The starting design was a helical minibinder of 94 residues, directed at the translationally-controlled tumor protein homolog from Comatulida. Every structure and every effect on binding described here was computed, and is best read as a plausible estimate rather than a measurement.

The target sequence, possibly a single domain, was: MIIYKDRFTGDEMFSDVLEFQKLPEDSVLFEFNTKKVSDKTDMSQVNIGANASAEEAAEEVEDVVTKDFEIVINHGVKLEESKPAKGEFKAYMKRHLKKLYEELVKEVGQEKADIFKKNATSAAQQIIKGYGDYDLYTGETADFNNEEEHCAVLLLNYRDDGTTPYFTGFKADFVEEKV

The starting binder sequence was: QDFESLYRRFSYYIDRYFGDEDDDDDDDEYQNRRRMLRFRRISILVLGRSASEEQLDRLAREYVEFRNRLRREGGAGREEDLRRLFRLFLEILQ

Backbone model:
């Protein structure tokens, strides 16, 4: 299993067990579909029998256990409850992409970092154009509002059906740890 | 449950999804599509059901009229106008 960590904070954010979507290989973004899950791993014990009580039991479990997205339950990723205003997000993205560019110059050289910068600027502009669609999630120890620190953001949206949640983020924000 | 509690949920999600729309005159097909999908989410969250593409398009355009009215009036009468939008939301989703 591979754990993906925020390159700046070291927070675990997600793993390779998620339903990743096929995007162009040169995309600076990734996407994975997600779903809400319960804190308890023994949900099979609650969903016994194919009678009316199975429907009632599932409803009762929802009343007793917390449901949230997989990355929240499994990795402690948190919703930014006070969603930053669009201008604040623009400022964050400008600082953040600059920092990512600087790190990529060190890691893969200026030519590849320049390609990233161009593509990431375009992707960020599209995210900002649709900013109302998104909720922002950050790692357990991240402080989004601290301009002296950098953190990755995962952006929650819904597919066109209105019922299928997915997260998107910048590939360059995350480092792999094989466990 | 009652009209007032549903209105409060509607108002909350309008603010959440649309609160950062700026004075951009860009009312192209892309922005209309974004508004439609936000209303699909709102209809599920408030009423527990999805809406047709035609209903969503109507809602997106009614939102634009509501927003434009508020901008012309400097925000005056926002609560009354939002309640009117909510009544239209209920009527359109009938």
């Amino acid at each position: 299993m591979i754990i993906y960590k925020d390159r700046f904070t070291g927070d675990e954010m997600f793993s390779d067990v998620l339903e990743f979507q096929k995007l162009p290989e040169d995309s600076v973004l990734f996407e994975f579909n997600t779903k809400k899950v319960s804190d308890k791993t023994d949900m099979s014990q609650v969903n016994i029998g194919a009678n009316a009580s199975a429907e009632e039991a599932a409803e009762e479990v929802e009343d007793v256990v917390t449901k949230d997205f997989e990355i929240v339950i499994n990795h402690g990723v948190k919703l930014e409850e006070s969603k930053p205003a669009k201008g604040e997000f623009k400022a964050y993205m400008k600082r953040h992409l600059k920092k990512l560019y600087e790190e990529l110059v060190k890691e893969v050289g200026q030519e590849k970092a320049d390609i990233f910068k161009k593509n990431a600027t375009s992707a960020a502009q599209q995210i900002i154009k649709g900013y109302g669609d998104y909720d922002l999630y950050t790692g357990e120890t991240a402080d989004f509002n601290n301009e002296e620190e950098h953190c990755a953001v995962l952006l929650l949206n819904y597919r066109d059906d209105g019922t299928t949640p997915y997260f998107t983020g910048f590939k360059a924000d995350f480092v792999e740890e094989k466990v | 449950q009652d009209f007032e509690s549903l209105y409060r949920r509607f108002s909350y999600y309008i603010d959440r999804y649309f609160g950062d729309e700026d004075d951009d005159d860009d009312d192209d097909e892309y922005q209309n599509r974004r508004r439609m999908l936000r209303f699909r989410r709102i209809s599920i969250l408030v009423l527990g059901r999805s809406a047709s593409e035609e209903q969503l398009d109507r809602l997106a355009r009614e939102y634009v009229e509501f927003r434009n009215r508020l901008r012309r009036e400097g925000g005056a009468g926002r609560e009354e106008d939002l309640r009117r939008l909510f009544r239209l939301f209920l009527e359109i989703l009938q």

The binder met the target mainly through helix 2. Near its start, Y30 packed against the target's K129 and Q31 hydrogen-bonded to that residue's backbone. Binder R34 and R38 formed salt bridges with target D133, and R38 also lay against G132. Binder R33, L37, R40, R41 and I44 addressed the target's loop from D160 to G162, with R41 also reaching Y158. Outside this helix, binder R16 paired with target D135, and binder D20 rested on target A85, K86 and Y131. Each step altered the current lead, the best design up to that point, and was compared with it.

The first step was R78Y, and predicted engagement of the target waned sharply. R78, in binder helix 4, had made no steady contact with the target, yet the tyrosine variant could not be placed with confidence. The contacts did not explain this, although an indirect effect on the binder's fold or charge was possible.

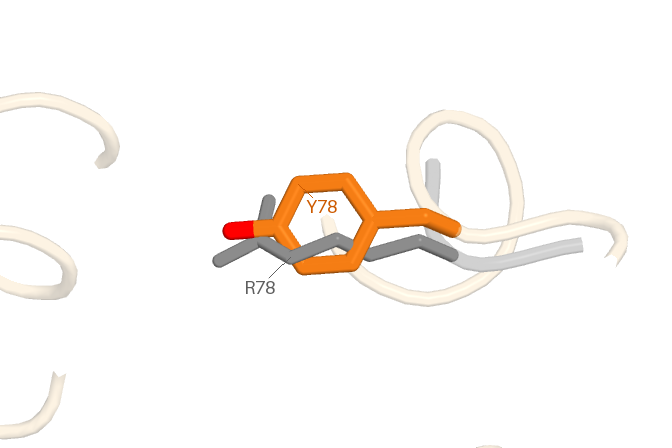
The R78Y site, with no target residue near enough to draw; close-ups show the old side chain in gray, the new one in orange and target residues in blue. In every panel, a dashed line is a polar contact in that particular model; the description keeps to bonds found in a majority of the models.

What R38N did to modelled binding was to reduce it greatly. The arginine in helix 2 had lain against target G132 and paired with D133, whereas the variant had no reliable binding position. Asparagine is short and neutral, and presumably could supply neither the reach nor the charge.

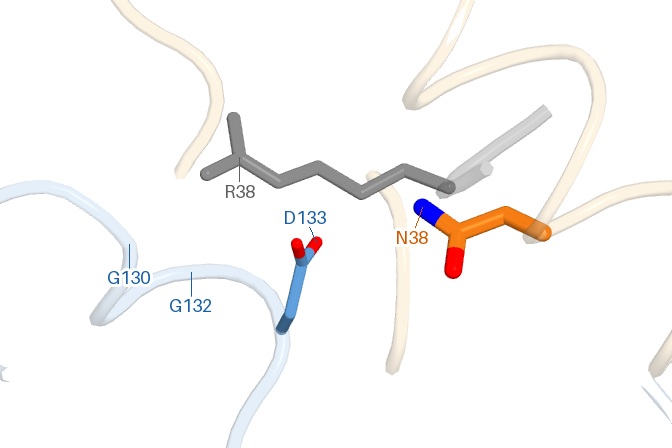
R38N beside target G130, G132 and D133.

With R38L, the binder was expected to bind the target far less readily. Again no dependable arrangement emerged. Leucine offers a nonpolar surface that might have covered target G132, but nothing to complement D133, so both results at this position suggested a need for a long, positive side chain.

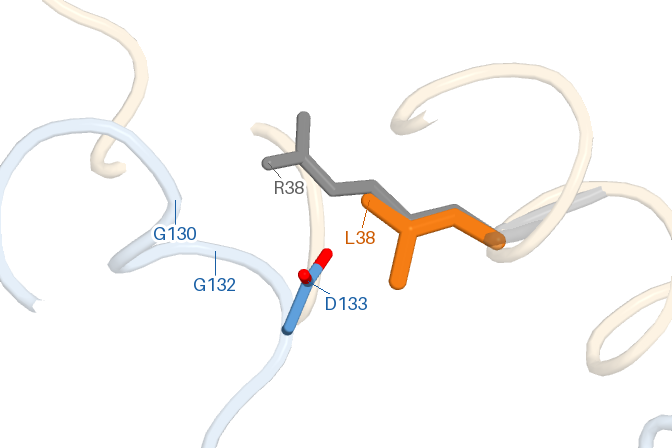
R38L overlaid on the earlier design's pose, with target G130, G132 and D133.

The R16K variant was assessed next, and its predicted binding was stronger than that of the current lead. In helix 1, lysine kept the salt bridge that arginine had made with D135, on a target strand. Its compact charged tip may have fitted better, though the unchanged pairing did not reveal why. R16K was carried forward.

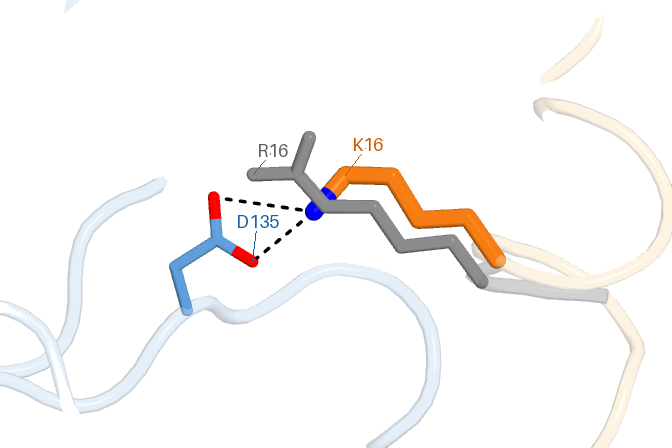
R16K with target D135.

R40F left the design a much weaker binder in the prediction. R40, in helix 2, had hydrogen-bonded to the backbone of target D160 and packed against D161 and G162. Phenylalanine cannot donate that bond and is a poor partner for an acidic loop, which may be why the complex became uncertain.

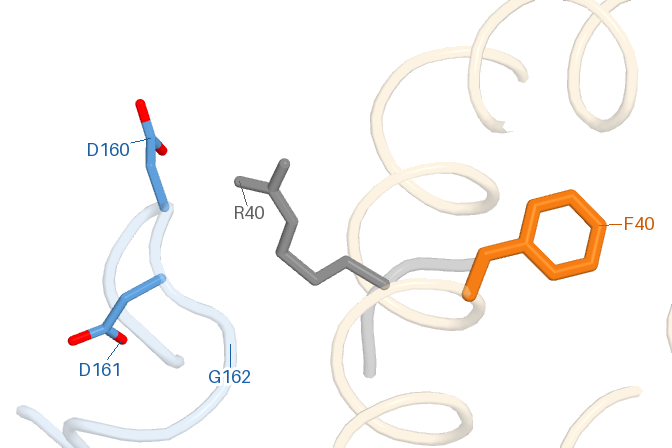
R40F overlaid on the earlier design's pose, with target D160, D161 and G162.

Computed engagement fell steeply with Y17S. This helix 1 tyrosine had only grazed target G132 and D133, yet with serine the binder found no convincing placement. So light a contact hardly accounted for the loss, and the large ring may also have braced the binder's own helices.

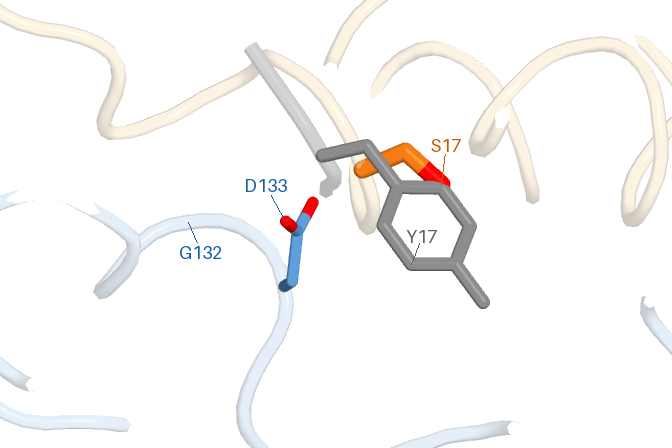
Y17S near target G132 and D133.

The effect of S11R+L70V on predicted binding was to improve it. Neither position, in helices 1 and 3 respectively, touched the target steadily before or after. Added positive charge or altered internal packing might have helped, but the contacts gave no explanation, and neither change could be credited alone. Both were retained in the current lead.

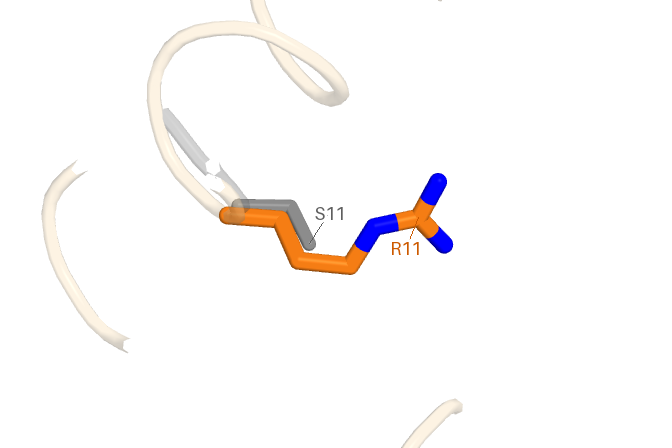
The S11R site, with no target residue close enough to be drawn.

Carrying R34K, the binder was predicted to take up the target much less readily. The helix 2 arginine had formed a salt bridge with target D133, and lysine yielded no trustworthy complex despite keeping the charge. The site therefore seemed to need arginine's extra reach or its broad, hydrogen-bonding guanidinium group. An exchange that had helped at position 16 did not transfer here.

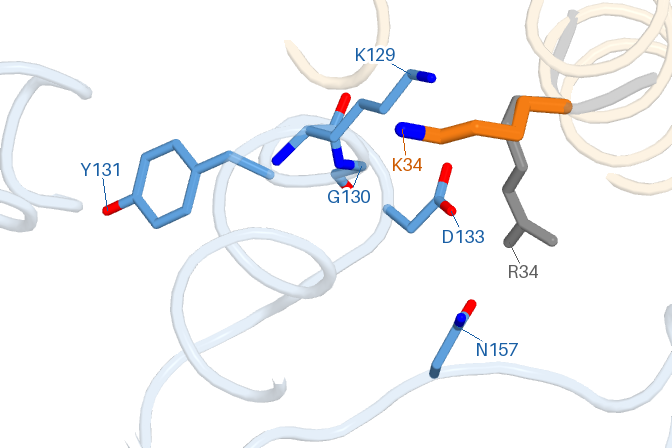
R34K overlaid on the earlier design's pose, with target K129, G130, Y131, D133 and N157.

For Y17H, modelled binding was far weaker than that of the current lead. Histidine put a ring back where tyrosine had brushed target G132 and D133, but the binder's placement was as doubtful as with serine. Both replacements were smaller and less hydrophobic, consistent with a role for tyrosine's bulk, though this remained an inference.

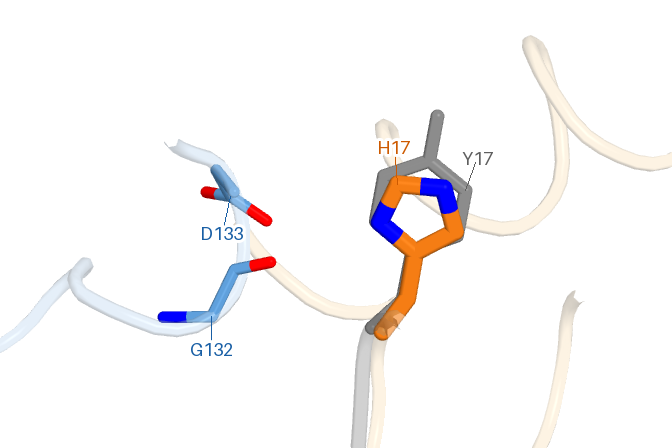
Y17H near target G132 and D133.

D20Y+R41F made for a much poorer binder by prediction. D20, in a binder loop, had rested against target K86 and Y131, while R41 in helix 2 had packed on Y158 and G162 and hydrogen-bonded to the G162 backbone. The variant had no well-defined pose. Removing an acid near a lysine or removing a backbone hydrogen bond could each have been responsible.

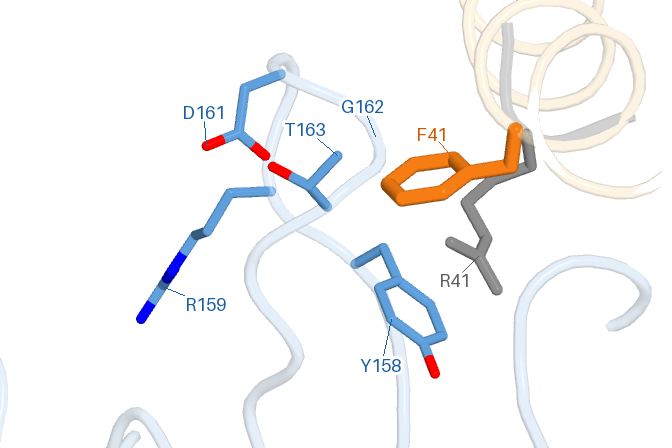
R41F overlaid on the earlier design's pose, with target Y158, R159, D161, G162 and T163.

Expected engagement by the L37R+R40F variant dropped markedly. L37 had packed against target D160, beside R40's hold on the same loop, and no credible complex formed once both were replaced. Because R40F had been very damaging alone, little could be learned about arginine at position 37, except that it did not rescue the loss.

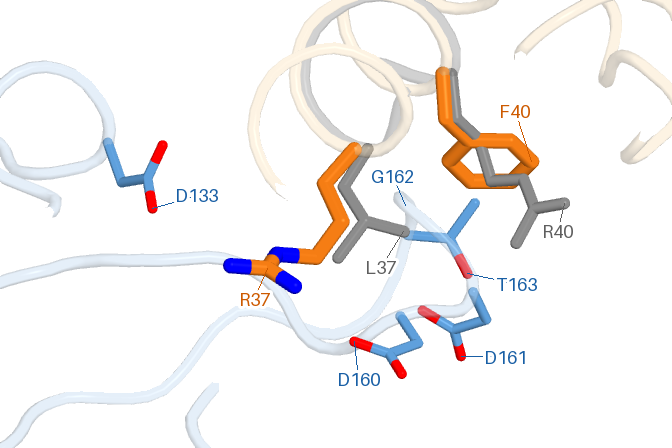
L37R+R40F overlaid on the earlier design's pose, with target D133, D160, D161, G162 and T163.

Relative to the current lead, Q31M improved computed binding. Glutamine, early in helix 2, had hydrogen-bonded to the backbone of target K129; methionine packed against that residue instead, and binder Y30 gained contact with target Q126. A flexible nonpolar side chain can lie along the hydrocarbon part of a lysine, and such packing was apparently worth more than the hydrogen bond. Q31M was carried forward.

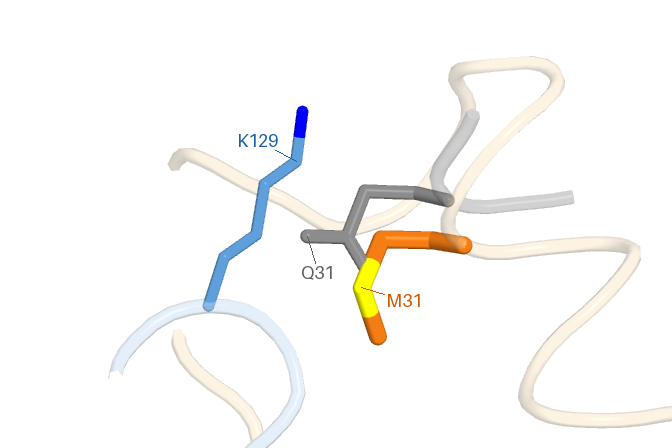
Q31M with target K129.

With R34N+R41Y, the binder was modelled as binding far less readily. The pair removed the arginine that bridged to target D133 and the one that held Y158 and G162, leaving the binding mode unresolved. The earlier result with R34K suggested that losing R34 might suffice, so the cost of tyrosine at position 41 stayed unknown.

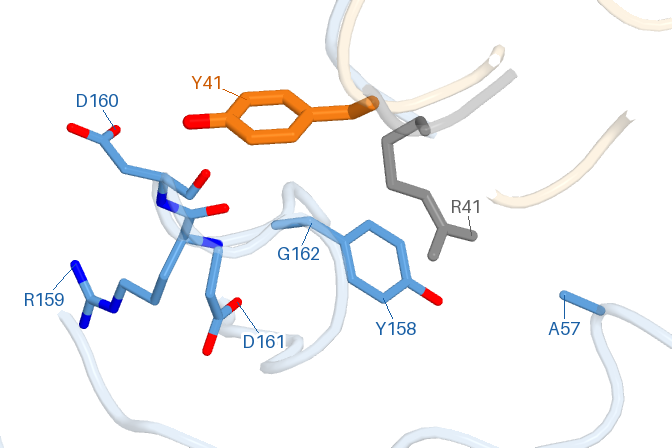
R41Y overlaid on the earlier design's pose, with target A57, Y158, R159, D160, D161 and G162.

When D22E was examined, its predicted binding was on par with that of the current lead. In the binder's acidic loop, aspartate had paired with target K86, and the longer glutamate paired with K90 instead. Trading one lysine on that target helix for another seemed an even exchange, and the change was not kept.

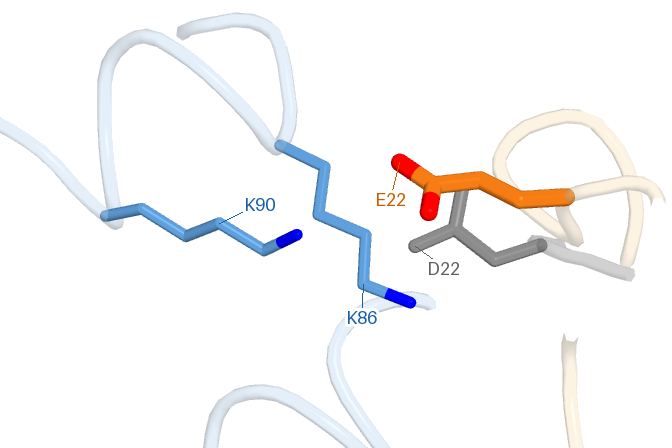
D22E with target K86 and K90.

M31S+R38M left the binder far weaker in the model. It gave up the methionine that packed on target K129 and the arginine that met G132 and D133, and the complex could no longer be predicted with assurance. Methionine is long but uncharged, so the result fitted the earlier losses at position 38, although M31S may have contributed.

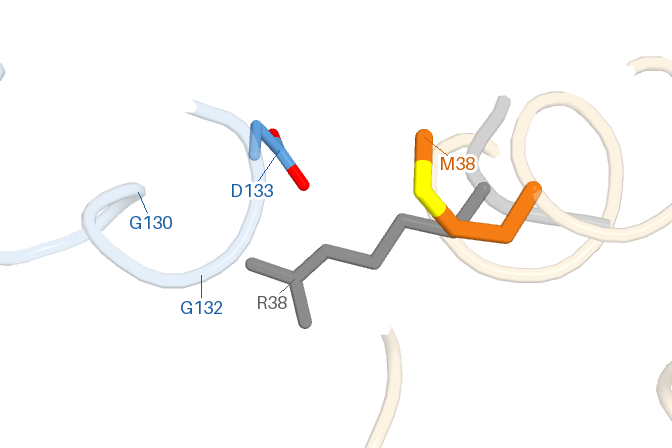
R38M beside target G130, G132 and D133.

With L37F, predicted engagement of the target declined severely. Leucine had packed on target D160, whereas phenylalanine lay against D133, N157 and Y158. Binder Y17 now packed on D133, but Y30 lost its contact with Q126, and R33 lost its salt bridge to D160. The larger ring appeared to shift the seating of helix 2, and its new packing did not make up for what was displaced. The current lead was unchanged.

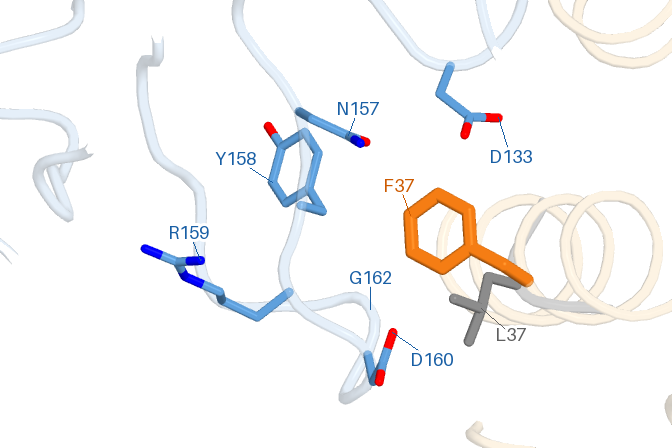
L37F among target D133, N157, Y158, R159, D160 and G162.

The best design overall combined S11R+R16K+Q31M+L70V. It had a confidently modelled interface and was predicted to bind far better than the starting design.

Its sequence was: QDFESLYRRFRYYIDKYFGDEDDDDDDDEYMNRRRMLRFRRISILVLGRSASEEQLDRLAREYVEFRNRVRREGGAGREEDLRRLFRLFLEILQ

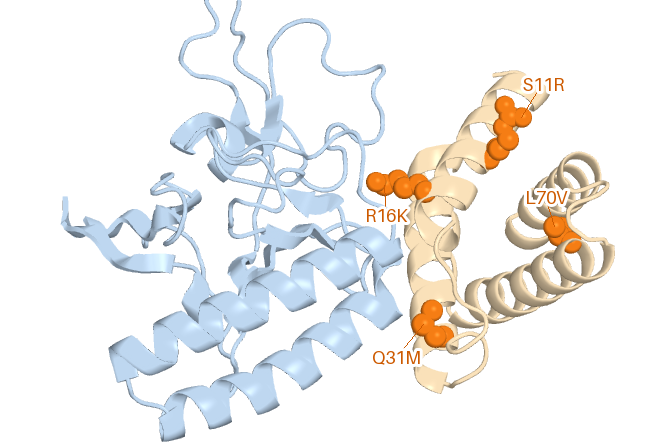
The whole final complex, with the target in pale blue, the binder in pale orange and the side chains that differ from the start as orange spheres.

Taken together, the predictions favored a helix that presented arginines to the target's acidic residues and exposed backbone. The clearest preferences were for binder R34 and R38 at target D133, and R40 at the loop from D160 to G162. R33 and R41 also held that loop, though R33 was never varied and R41 only alongside other changes. Among these arginines, leucine suited position 37 better than the bulkier phenylalanine. At the edges, the predictions favored lysine at position 16 opposite target D135, methionine at 31 against K129, and tyrosine at 17. The binder's acidic loop complemented target lysines, with D22 and D25 pairing with K86 and D28 with K129, and position 22 accepted either acid.

The changes to avoid, on these predictions, were neutral side chains at 38, an aromatic ring at 37 or 40, smaller residues at 17 and even the conservative lysine at 34. Positions away from the interface were not safe to ignore either, since R78Y was strongly disfavored while S11R+L70V was favored.